An arginine on a helix, long and positively charged, stands out at the site studied here on UPF0102 protein EV191_106127, from Actinomycetota. The binder is a nanobody, edited step by step. Every structure and outcome is computed: a prediction, not an assay, decides how each design fares.

Target sequence, possibly one domain of the protein: MVLTGNGQSGYNNILGERGELLAARHLRARGLTVLARNWRCSDGELDLVAGVADRLVVCEVKTRTGAAFGRPGEAVTAAKARRIRRLTSLWLANQRASWNGVRFDVIEILLSAGEPPRITHHEDVF

Starting nanobody: EVQLVESGGGVVQPGGSLRLSCVASRIDSPPLMHAWYRQTPGNQRDWLATIYVNDRTFYADSVKGRFTVSRDNAKNTVYLQMNSLRPEDTALYYCRDIIYDYWGQGTLVTVSS

Folding the sequences together gives this model.
């Protein structure tokens, strides 16, 4: 039975938030400083913004359950990539720090019952 | 494929003005984040000015008040208006698309009497 409406939306929000917290922890463990989570403006949202040295790393986070039919590794569409790039320029326009480059990553989080989360980090993929 | 081409460099007397252009070809969207740099022989490229997708601009202290960055989205062009030029502004000037990490080839500005 497929659940719809507020119940499924609430469950998916909780899964998404857990996935983003895991992704943020993953980035910190790799030496990045997390600068923003779920940054929103009138034009949209960025999932994670992080930095290392003078390079900005913008991460799209995809969270899936082990019971889902989706596959890890689905590419960010060209339209979404353009949107993320535009949002990145807007985020940077509001910062005081200077950055000497931007990298766009995807972090996939697979949550399976009875197993630790699996994290796959695709660097510089769009 | 994106190409950035700077133009507008040349020889000018101290106190003069020049306007540099940076044209982007084969871009499906307006400039998102462009910057101007300059380089003298034996030195690293120095950042001068940045313009963002929302038209906010930022300037290095060395050029603030003398240089103005702007853009024309219809022409996919970013400009650097340089006023009150000094001999120390003599350099090779580059534009860069920071989001896509593309550099132009540079245009030479010489300020001398």
């Amino acid at each position: 039975m497929v659940l719809t409406g507020n119940g499924q939306s609430g469950y998916n929000n909780i899964l998404g938030e857990r996935g983003e917290l895991l992704a943020a922890r993953h980035l910190r463990a790799r030496g990045l400083t997390v600068l923003a989570r779920n940054w929103r403006c009138s034009d949209g949202e960025l999932d994670l913004v992080a930095g290392v040295a003078d390079r900005l790393v913008v991460c799209e986070v995809k969270t899936r359950t082990g019971a889902a039919f989706g596959r890890p590794g689905e590419a960010v569409t060209a339209a979404k990539a353009r949107r993320i790039r535009r949002l990145t320029s807007l985020w940077l326009a509001n910062q005081r720090a200077s950055w000497n480059g931007v990298r766009f990553d995807v972090i996939e989080i697979l949550l399976s019952a009875g197993e630790p989360p699996r994290i796959t980090h695709h660097e510089d993929v769009f | 494929e994106v190409q950035l081409v700077e133009s507008g460099g040349g020889v000018v007397q101290p106190g003069g003005s020049l306007r540099l252009s940076c044209v982007a070809s084969r871009i499906d969207s307006p400039p998102l984040m462009h910057a101007w740099y300059r380089q003298t022989p034996g030195n690293q490229r120095d950042w001068l000015a940045t313009i963002y997708v929302n038209d906010r601009t930022f300037y290095a202290d060395s050029v603030k008040g003398r240089f103005t960055v702007s853009r024309d989205n219809a022409k996919n062009t970013v400009y650097l208006q340089m006023n009150s030029l000094r001999p120390e502004d003599t350099a090779l000037y580059y534009c860069r698309d920071i989001i896509y990490d593309y550099w132009g080839q540079g245009t030479l500005v010489t300020v001398s009497s």

Numbering runs sequentially along each chain, with no antibody scheme. The arginine is the target's R85, and the site spans its helix through N94, a following loop, and the strand residues V102 and F104. The nanobody meets it with all three binding loops, CDR1, CDR2 and CDR3. Edits are always to the binder, and the starting design is the first to beat.

## Step 1: positions 99 and 100

The edits are I to V at position 99 and Y to V at position 100, in CDR3. Both old residues lie against target R85, and I99 also meets F104. Is a colleague right to expect weaker binding?

Yes, predicted binding is far weaker. No reliable pose emerges, so the new contacts are unknown. The smaller valines may cover too little of the site.

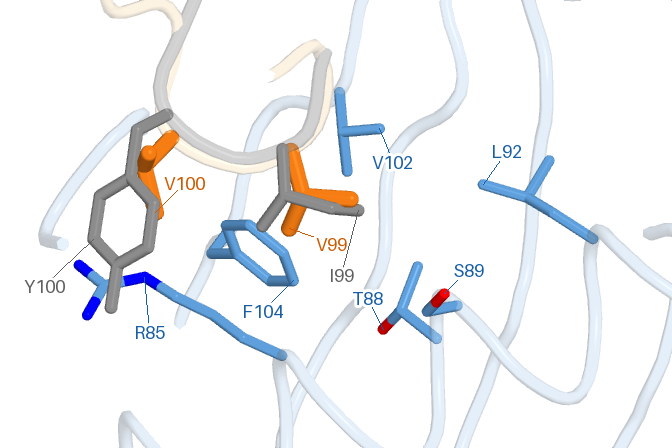
I to V at 99 and Y to V at 100 near target R85 and F104, with old side chains gray, new ones orange and target residues blue. Each close-up shows one of several predicted models, with close polar atoms joined by dashes; the description keeps to bonds found in a majority of the models.

## Step 2: positions 99 and 100

The same residues, resting on target R85 and F104, now change from I to K at position 99 and Y to D at position 100. Does this raise, lower or preserve predicted binding?

It lowers it sharply, and the binder cannot be placed with confidence. Aspartate could in principle pair with R85, but lysine probably brings an unwelcome positive charge beside that arginine and the oily F104.

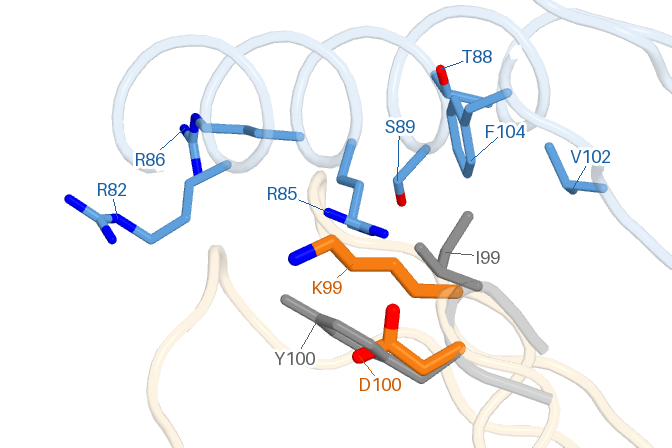
I to K at 99 and Y to D at 100, laid onto the earlier pose, near target R85 and F104.

## Step 3: positions 52 and 54

In CDR2, Y52 rests on target L92 and A93, and N54 on L90. With Y to R at position 52 and N to S at position 54, would the binder be expected to hold more firmly?

No, far less firmly, and its pose is uncertain. A charged arginine is plausibly a poor substitute for a ring on this nonpolar stretch, though the shorter serine may also matter.

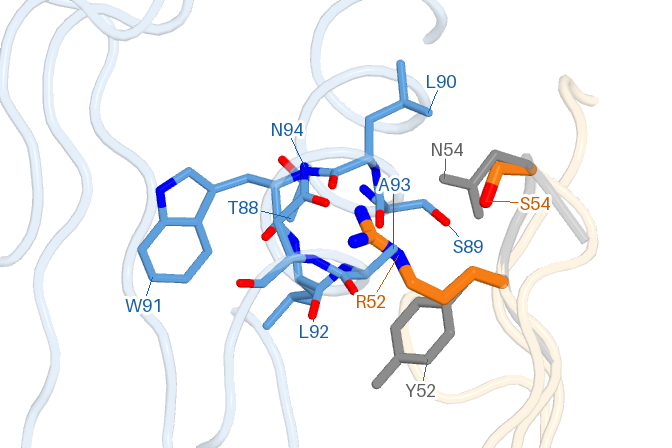
Y to R at 52 and N to S at 54, laid onto the earlier pose, near target L90, L92 and A93.

## Step 4: positions 54 and 96

Binder N54 touches target L90, while binder R96, in CDR3, hydrogen-bonds to the backbone and side chain of target N100. Would N to G at position 54 and R to K at position 96 help or hurt?

They hurt predicted binding badly, leaving no dependable pose. Lysine keeps the charge but lacks arginine's broad hydrogen-bonding tip, and glycine offers L90 no side chain. Either loss could be responsible.

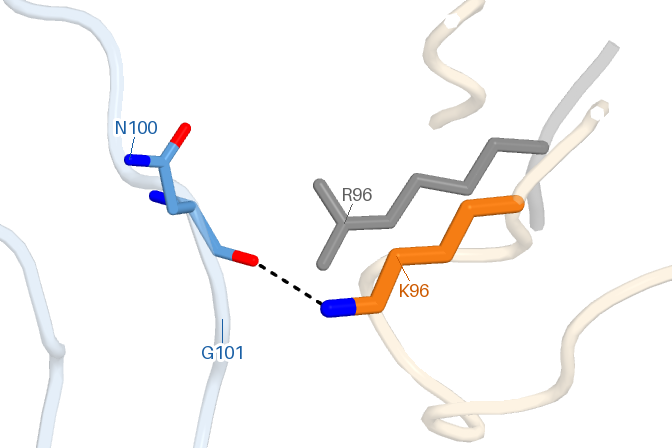
R to K at 96, with target N100 and G101.

## Step 5: positions 31 and 100

The edits are P to L at position 31 and Y to E at position 100. P31, in CDR1, has no lasting contact with the target, and Y100 leans on target R85. Is this variant predicted to bind worse than the best design so far?

No, it is better, and both edits carry forward. E100 still lies along R85 and adds a salt bridge, a pairing of opposite charges. That is the visible explanation, but L31, though it makes no stable contact, could contribute by changing the loop.

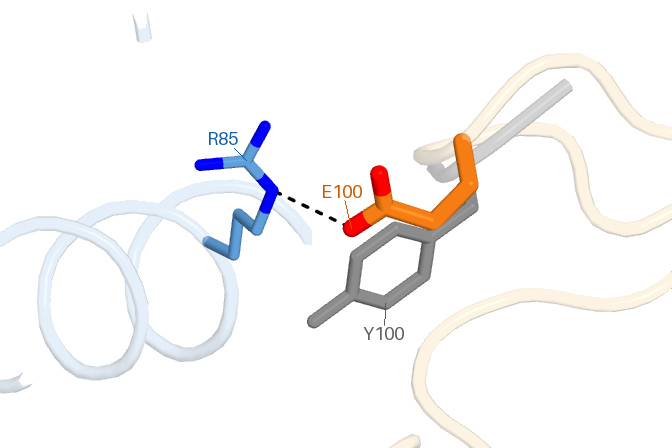
Y to E at 100, with target R85.

## Step 6: positions 52 and 99

Y52 covers target L92 and A93, and I99 sits against target R85 and F104. A colleague expects Y to L at position 52 and I to D at position 99 to weaken binding. Does the prediction agree?

Yes, binding comes out far weaker, with no trustworthy pose. Opposite charge near R85 is evidently no guarantee: position 99 also faces F104, which probably prefers a hydrocarbon neighbor. Losing the ring at 52 may add to the cost.

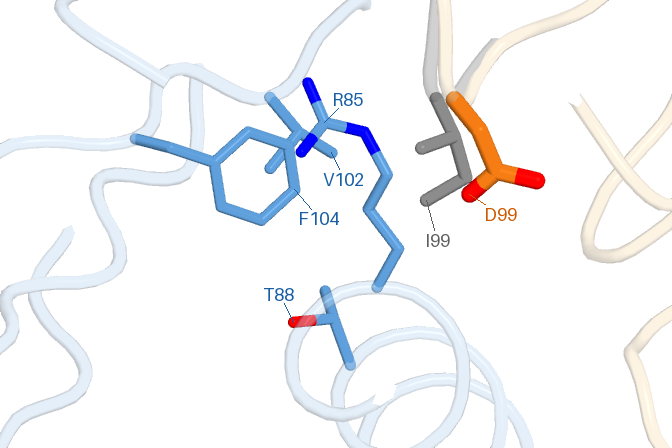
I to D at 99, laid onto the earlier pose, near target R85, T88 and F104.

## Step 7: positions 32 and 52

L32, in CDR1, lies against target R85 and R86, and its backbone hydrogen-bonds to S89. Y52 meets target L92 and A93. Do L to W at position 32 and Y to W at position 52 raise, lower or preserve predicted binding?

They lower it greatly, and no convincing pose is found. Tryptophan offers more nonpolar surface, but one or both bulky rings may not fit against the helix.

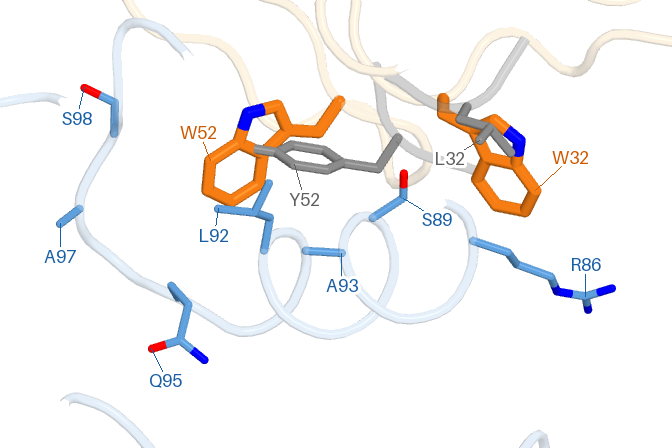
L to W at 32 and Y to W at 52, near target R86, S89, L92 and A93.

## Step 8: positions 58 and 99

F58, in CDR2, grazes target A93 and Q95, and I99 contacts target R85 and F104. With F to M at position 58 and I to V at position 99, would the modelled hold be firmer?

No, much looser. Yet M58 settles against the target's R96, A97 and S98, and V99 keeps isoleucine's partners, so the contacts do not explain the drop. Valine at 99 also appears in step 1, which casts suspicion on it without isolating it.

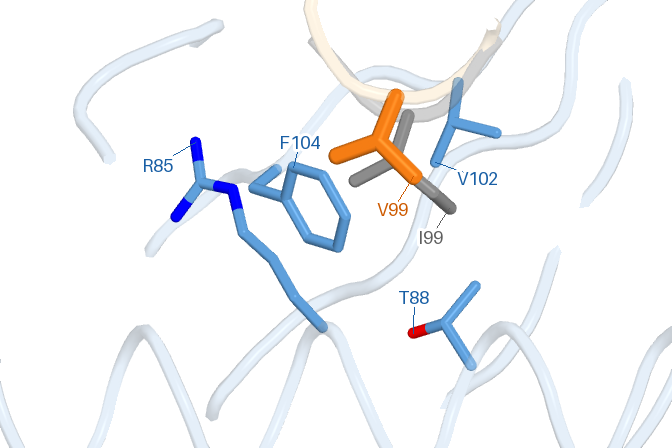
I to V at 99, with target R85, T88, V102 and F104.

## Step 9: positions 34 and 58

The edits are H to I at position 34 and F to N at position 58. H34, in CDR1, has no consistent target contact, and F58 only brushes target A93 and Q95. Would the pair help or hurt?

It helps predicted binding, and both edits join the best design so far. I34 makes no regular contact, and N58 just skims the target's R96. Elsewhere, binder I99 gains target T88, while binder R56 loses its hydrogen bond to the backbone of target A93. The benefit may be indirect, a small reseating of the loops, and neither edit can take sole credit.

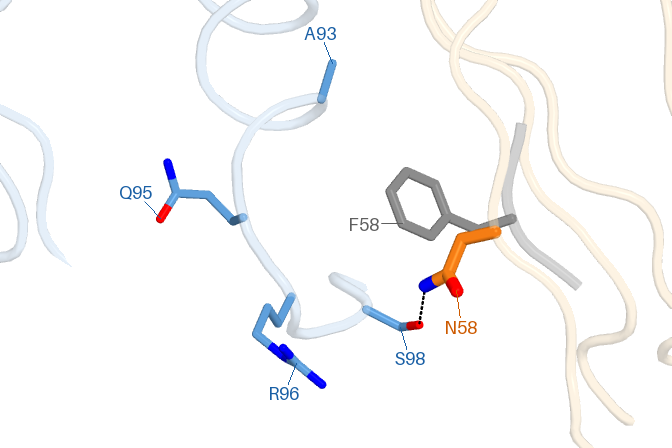
F to N at 58, with target A93, Q95, R96 and S98.

## Step 10: positions 52 and 54

Y52 lies on target L92 and A93, and N54 on L90. After Y to I at position 52 and N to Y at position 54, is predicted binding worse?

Yes, far worse, and the pose is unresolved. An aromatic ring at 54 does not make up for removing the one at 52. Tyrosine's size and flat shape may suit 52 particularly well, although every replacement comes with a second edit.

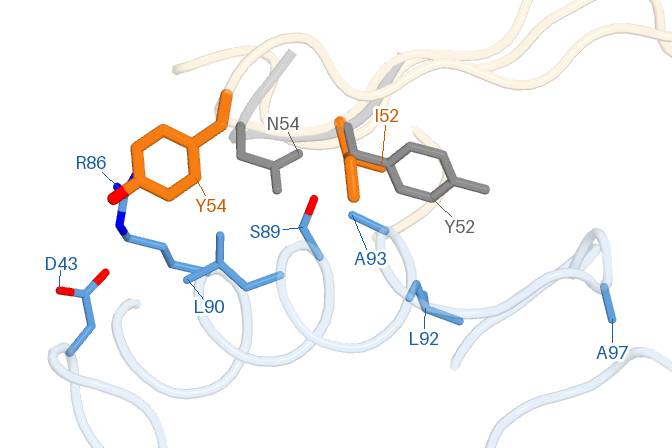
Y to I at 52 and N to Y at 54, laid onto the earlier pose, near target L90, L92 and A93.

## Step 11: positions 32 and 33

L32 contacts target R85, R86 and S89, and M33 rests on target L92. Is a colleague right to expect weaker binding from L to Q at position 32 and M to N at position 33?

Yes, much weaker in the prediction. Q32 hardly reaches S89, and N33 hydrogen-bonds to S89 instead of covering L92. Binder N54, R56 and I99 gain contacts, but binder V53 loses its packing on target R86 and L90 and its backbone bond to S89. The polar replacements seem to unseat the binder from the helix.

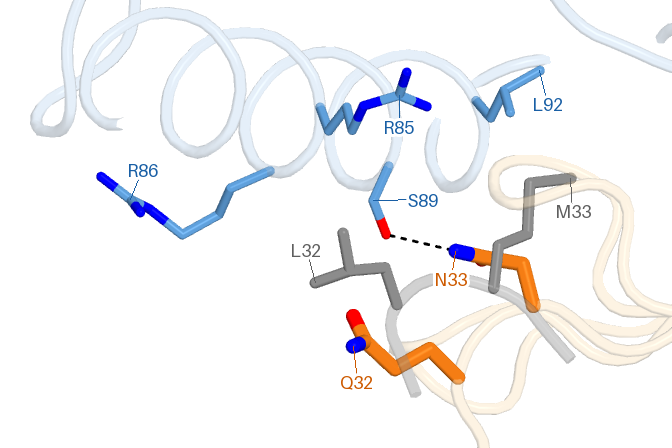
L to Q at 32 and M to N at 33, with target R85, R86, S89 and L92.

## Step 12: positions 33 and 100

M33 touches target L92, and E100 forms the salt bridge with target R85. Do M to V at position 33 and E to Y at position 100 raise, lower or preserve predicted binding?

They roughly preserve it, and the best design so far stays unchanged. V33 sits against target S89, and Y100 against R85. Binder L32 and V53 let go of R86, L32 trades its bond to S89 for packing, and binder N54 gains packing and a hydrogen bond at target A93. These shifts may offset one another, so the salt bridge looks dispensable here.

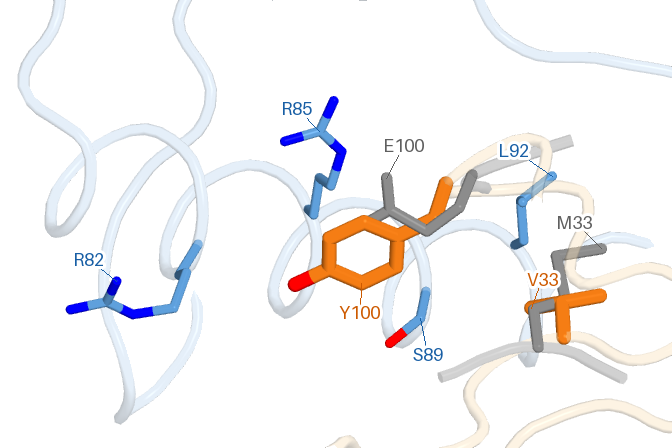
M to V at 33 and E to Y at 100, with target R85, S89 and L92.

## Step 13: positions 30 and 96

P30, in CDR1, has no persistent target contact, while binder R96 hydrogen-bonds to target N100. Would P to L at position 30 and R to G at position 96 be expected to tighten the hold?

No, they loosen it greatly. L30 only grazes target R82 and binder I99 picks up target S89, but G96 has no stable partner. Losing the bonds to N100 is the likeliest cause, in keeping with step 4.

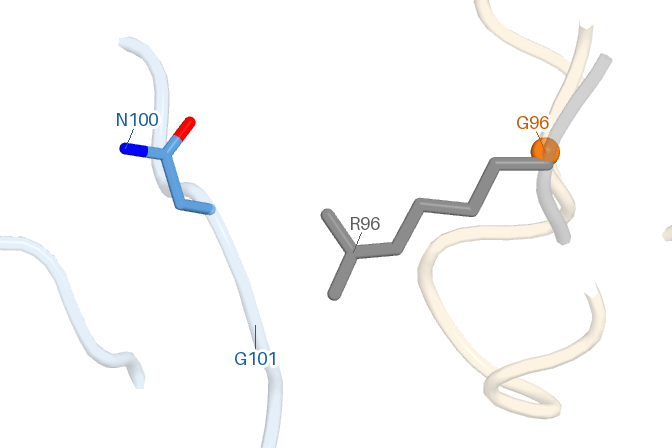
R to G at 96, with target N100 and G101.

## Step 14: positions 98 and 100

I98, in CDR3, lightly touches target W99, G101 and V102, and E100 pairs with target R85. Would I to L at position 98 and E to T at position 100 help or hurt?

They hurt predicted binding severely. L98 gains a backbone-to-backbone hydrogen bond with V102, but T100 scarcely reaches R85. Binder N54 and I99 add contacts, while L32 and V53 lose target R86 and L32 loses its bond to S89. Threonine may be too short to replace glutamate or tyrosine, though L98 could share the blame.

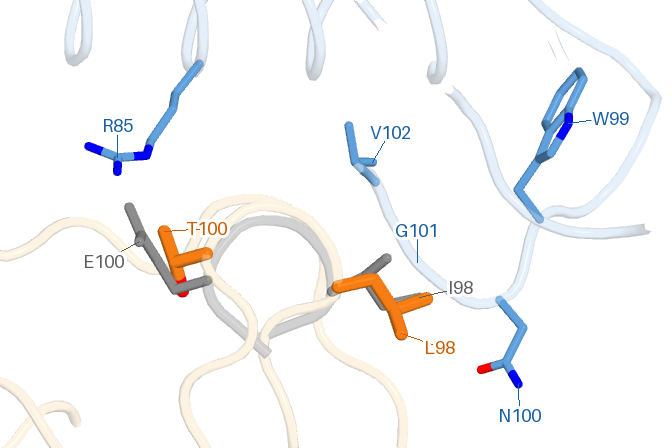
I to L at 98 and E to T at 100, with target R85, W99, G101 and V102.

## Step 15: positions 33 and 100

M33 lies against target L92, and E100 is salt-bridged to target R85. With M to Q at position 33 and E to Y at position 100, is the variant predicted to bind worse?

Yes, far worse, with no credible pose. It differs from step 12 only in having glutamine rather than valine at 33, so that position accounts for the gap between them. Together with step 11, this suggests that 33 needs a nonpolar side chain.

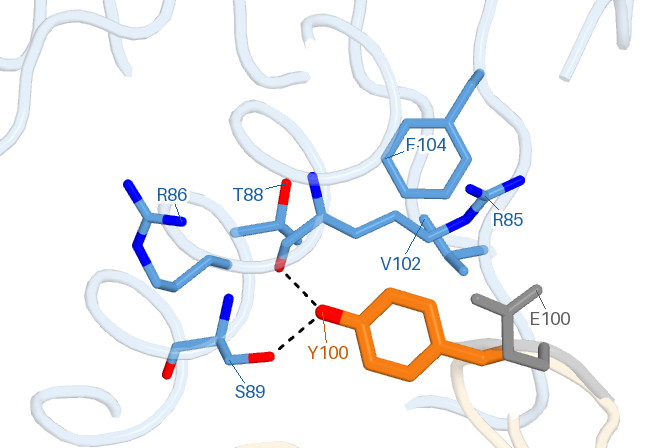
E to Y at 100, with target R85, R86 and F104.

## Step 16: positions 28 and 32

D28, in CDR1, makes no sustained target contact, and L32 meets target R85, R86 and S89. A colleague expects D to Y at position 28 and L to A at position 32 to weaken binding. Is that borne out?

Yes, computed binding falls a long way, and the pose becomes unreliable. Alanine is probably too small to cover the arginines' hydrocarbon stems, although an effect of Y28 cannot be excluded.

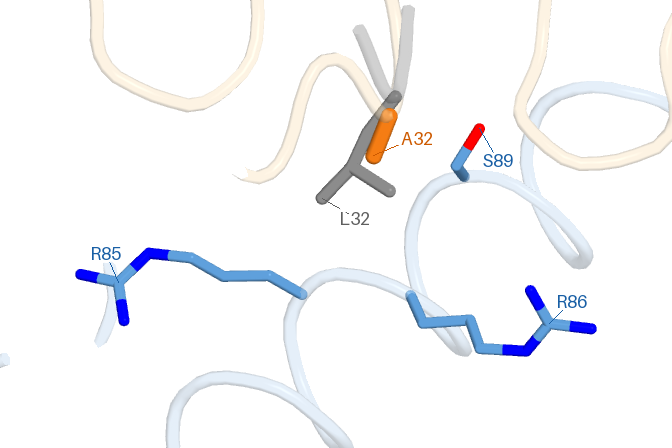
L to A at 32, with target R85, R86 and S89.

## Step 17: positions 58 and 96

Binder N58 skims the target's R96, while the binder's own R96 hydrogen-bonds to target N100. Do N to S at position 58 and R to Q at position 96 raise, lower or preserve predicted binding?

They lower it steeply, leaving no clear pose. Glutamine can form hydrogen bonds but is shorter than arginine and uncharged. Since N58 makes so little contact, position 96 is the stronger suspect.

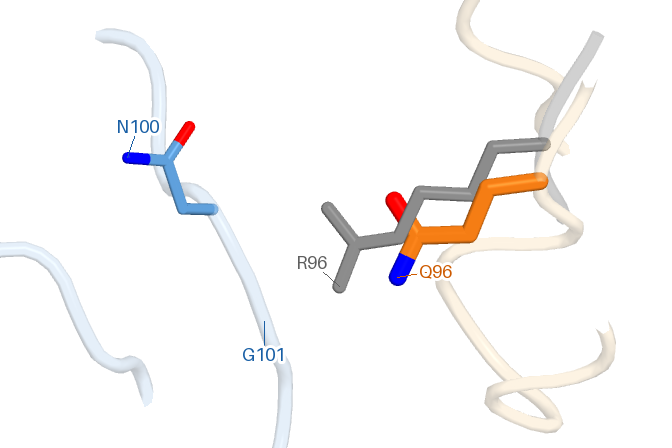
R to Q at 96, with target N100 and G101.

## What this target wants

The best design overall comes from step 9. It carries P to L at 31, H to I at 34, F to N at 58 and Y to E at 100. It is predicted to bind far better than the start, with moderate confidence in the interface.

Final nanobody: EVQLVESGGGVVQPGGSLRLSCVASRIDSPLLMIAWYRQTPGNQRDWLATIYVNDRTNYADSVKGRFTVSRDNAKNTVYLQMNSLRPEDTALYYCRDIIEDYWGQGTLVTVSS

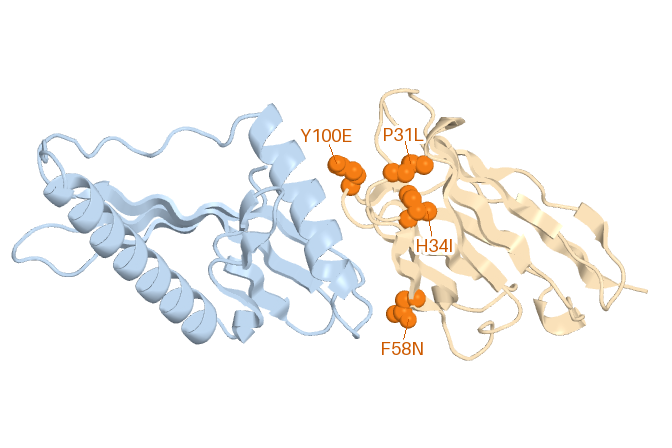
The final complex, with the target pale blue, the binder pale orange and side chains that differ from the start as orange spheres.

Because edits come in pairs, most preferences are inferences. Along the target helix, the predictions favor close, largely nonpolar packing: leucine at binder position 32 against R85 and R86, methionine or possibly valine at 33, and tyrosine at 52 over L92 and A93. Binder V53, never varied, packs against target R86, S89 and L90 and, like L32, bonds to S89 through its backbone. Binder N54 meets target L90, and binder R56 meets A93 and hydrogen-bonds to N94.

In CDR3, the predictions favor arginine at 96 for bonding to target N100, isoleucine at 99 against R85, T88 and F104, and glutamate at 100 to pair with R85, with tyrosine workable there. They also favor keeping L31, I34 and N58, despite little direct contact.

They argue against polar side chains at 32 and 33, large size changes at 32, replacing Y52 or binder R96, charge or a shorter side chain at 99, and short residues at 100. Added contacts alone do not make a better predicted binder when the main packing or the bonds to target N100 are given up.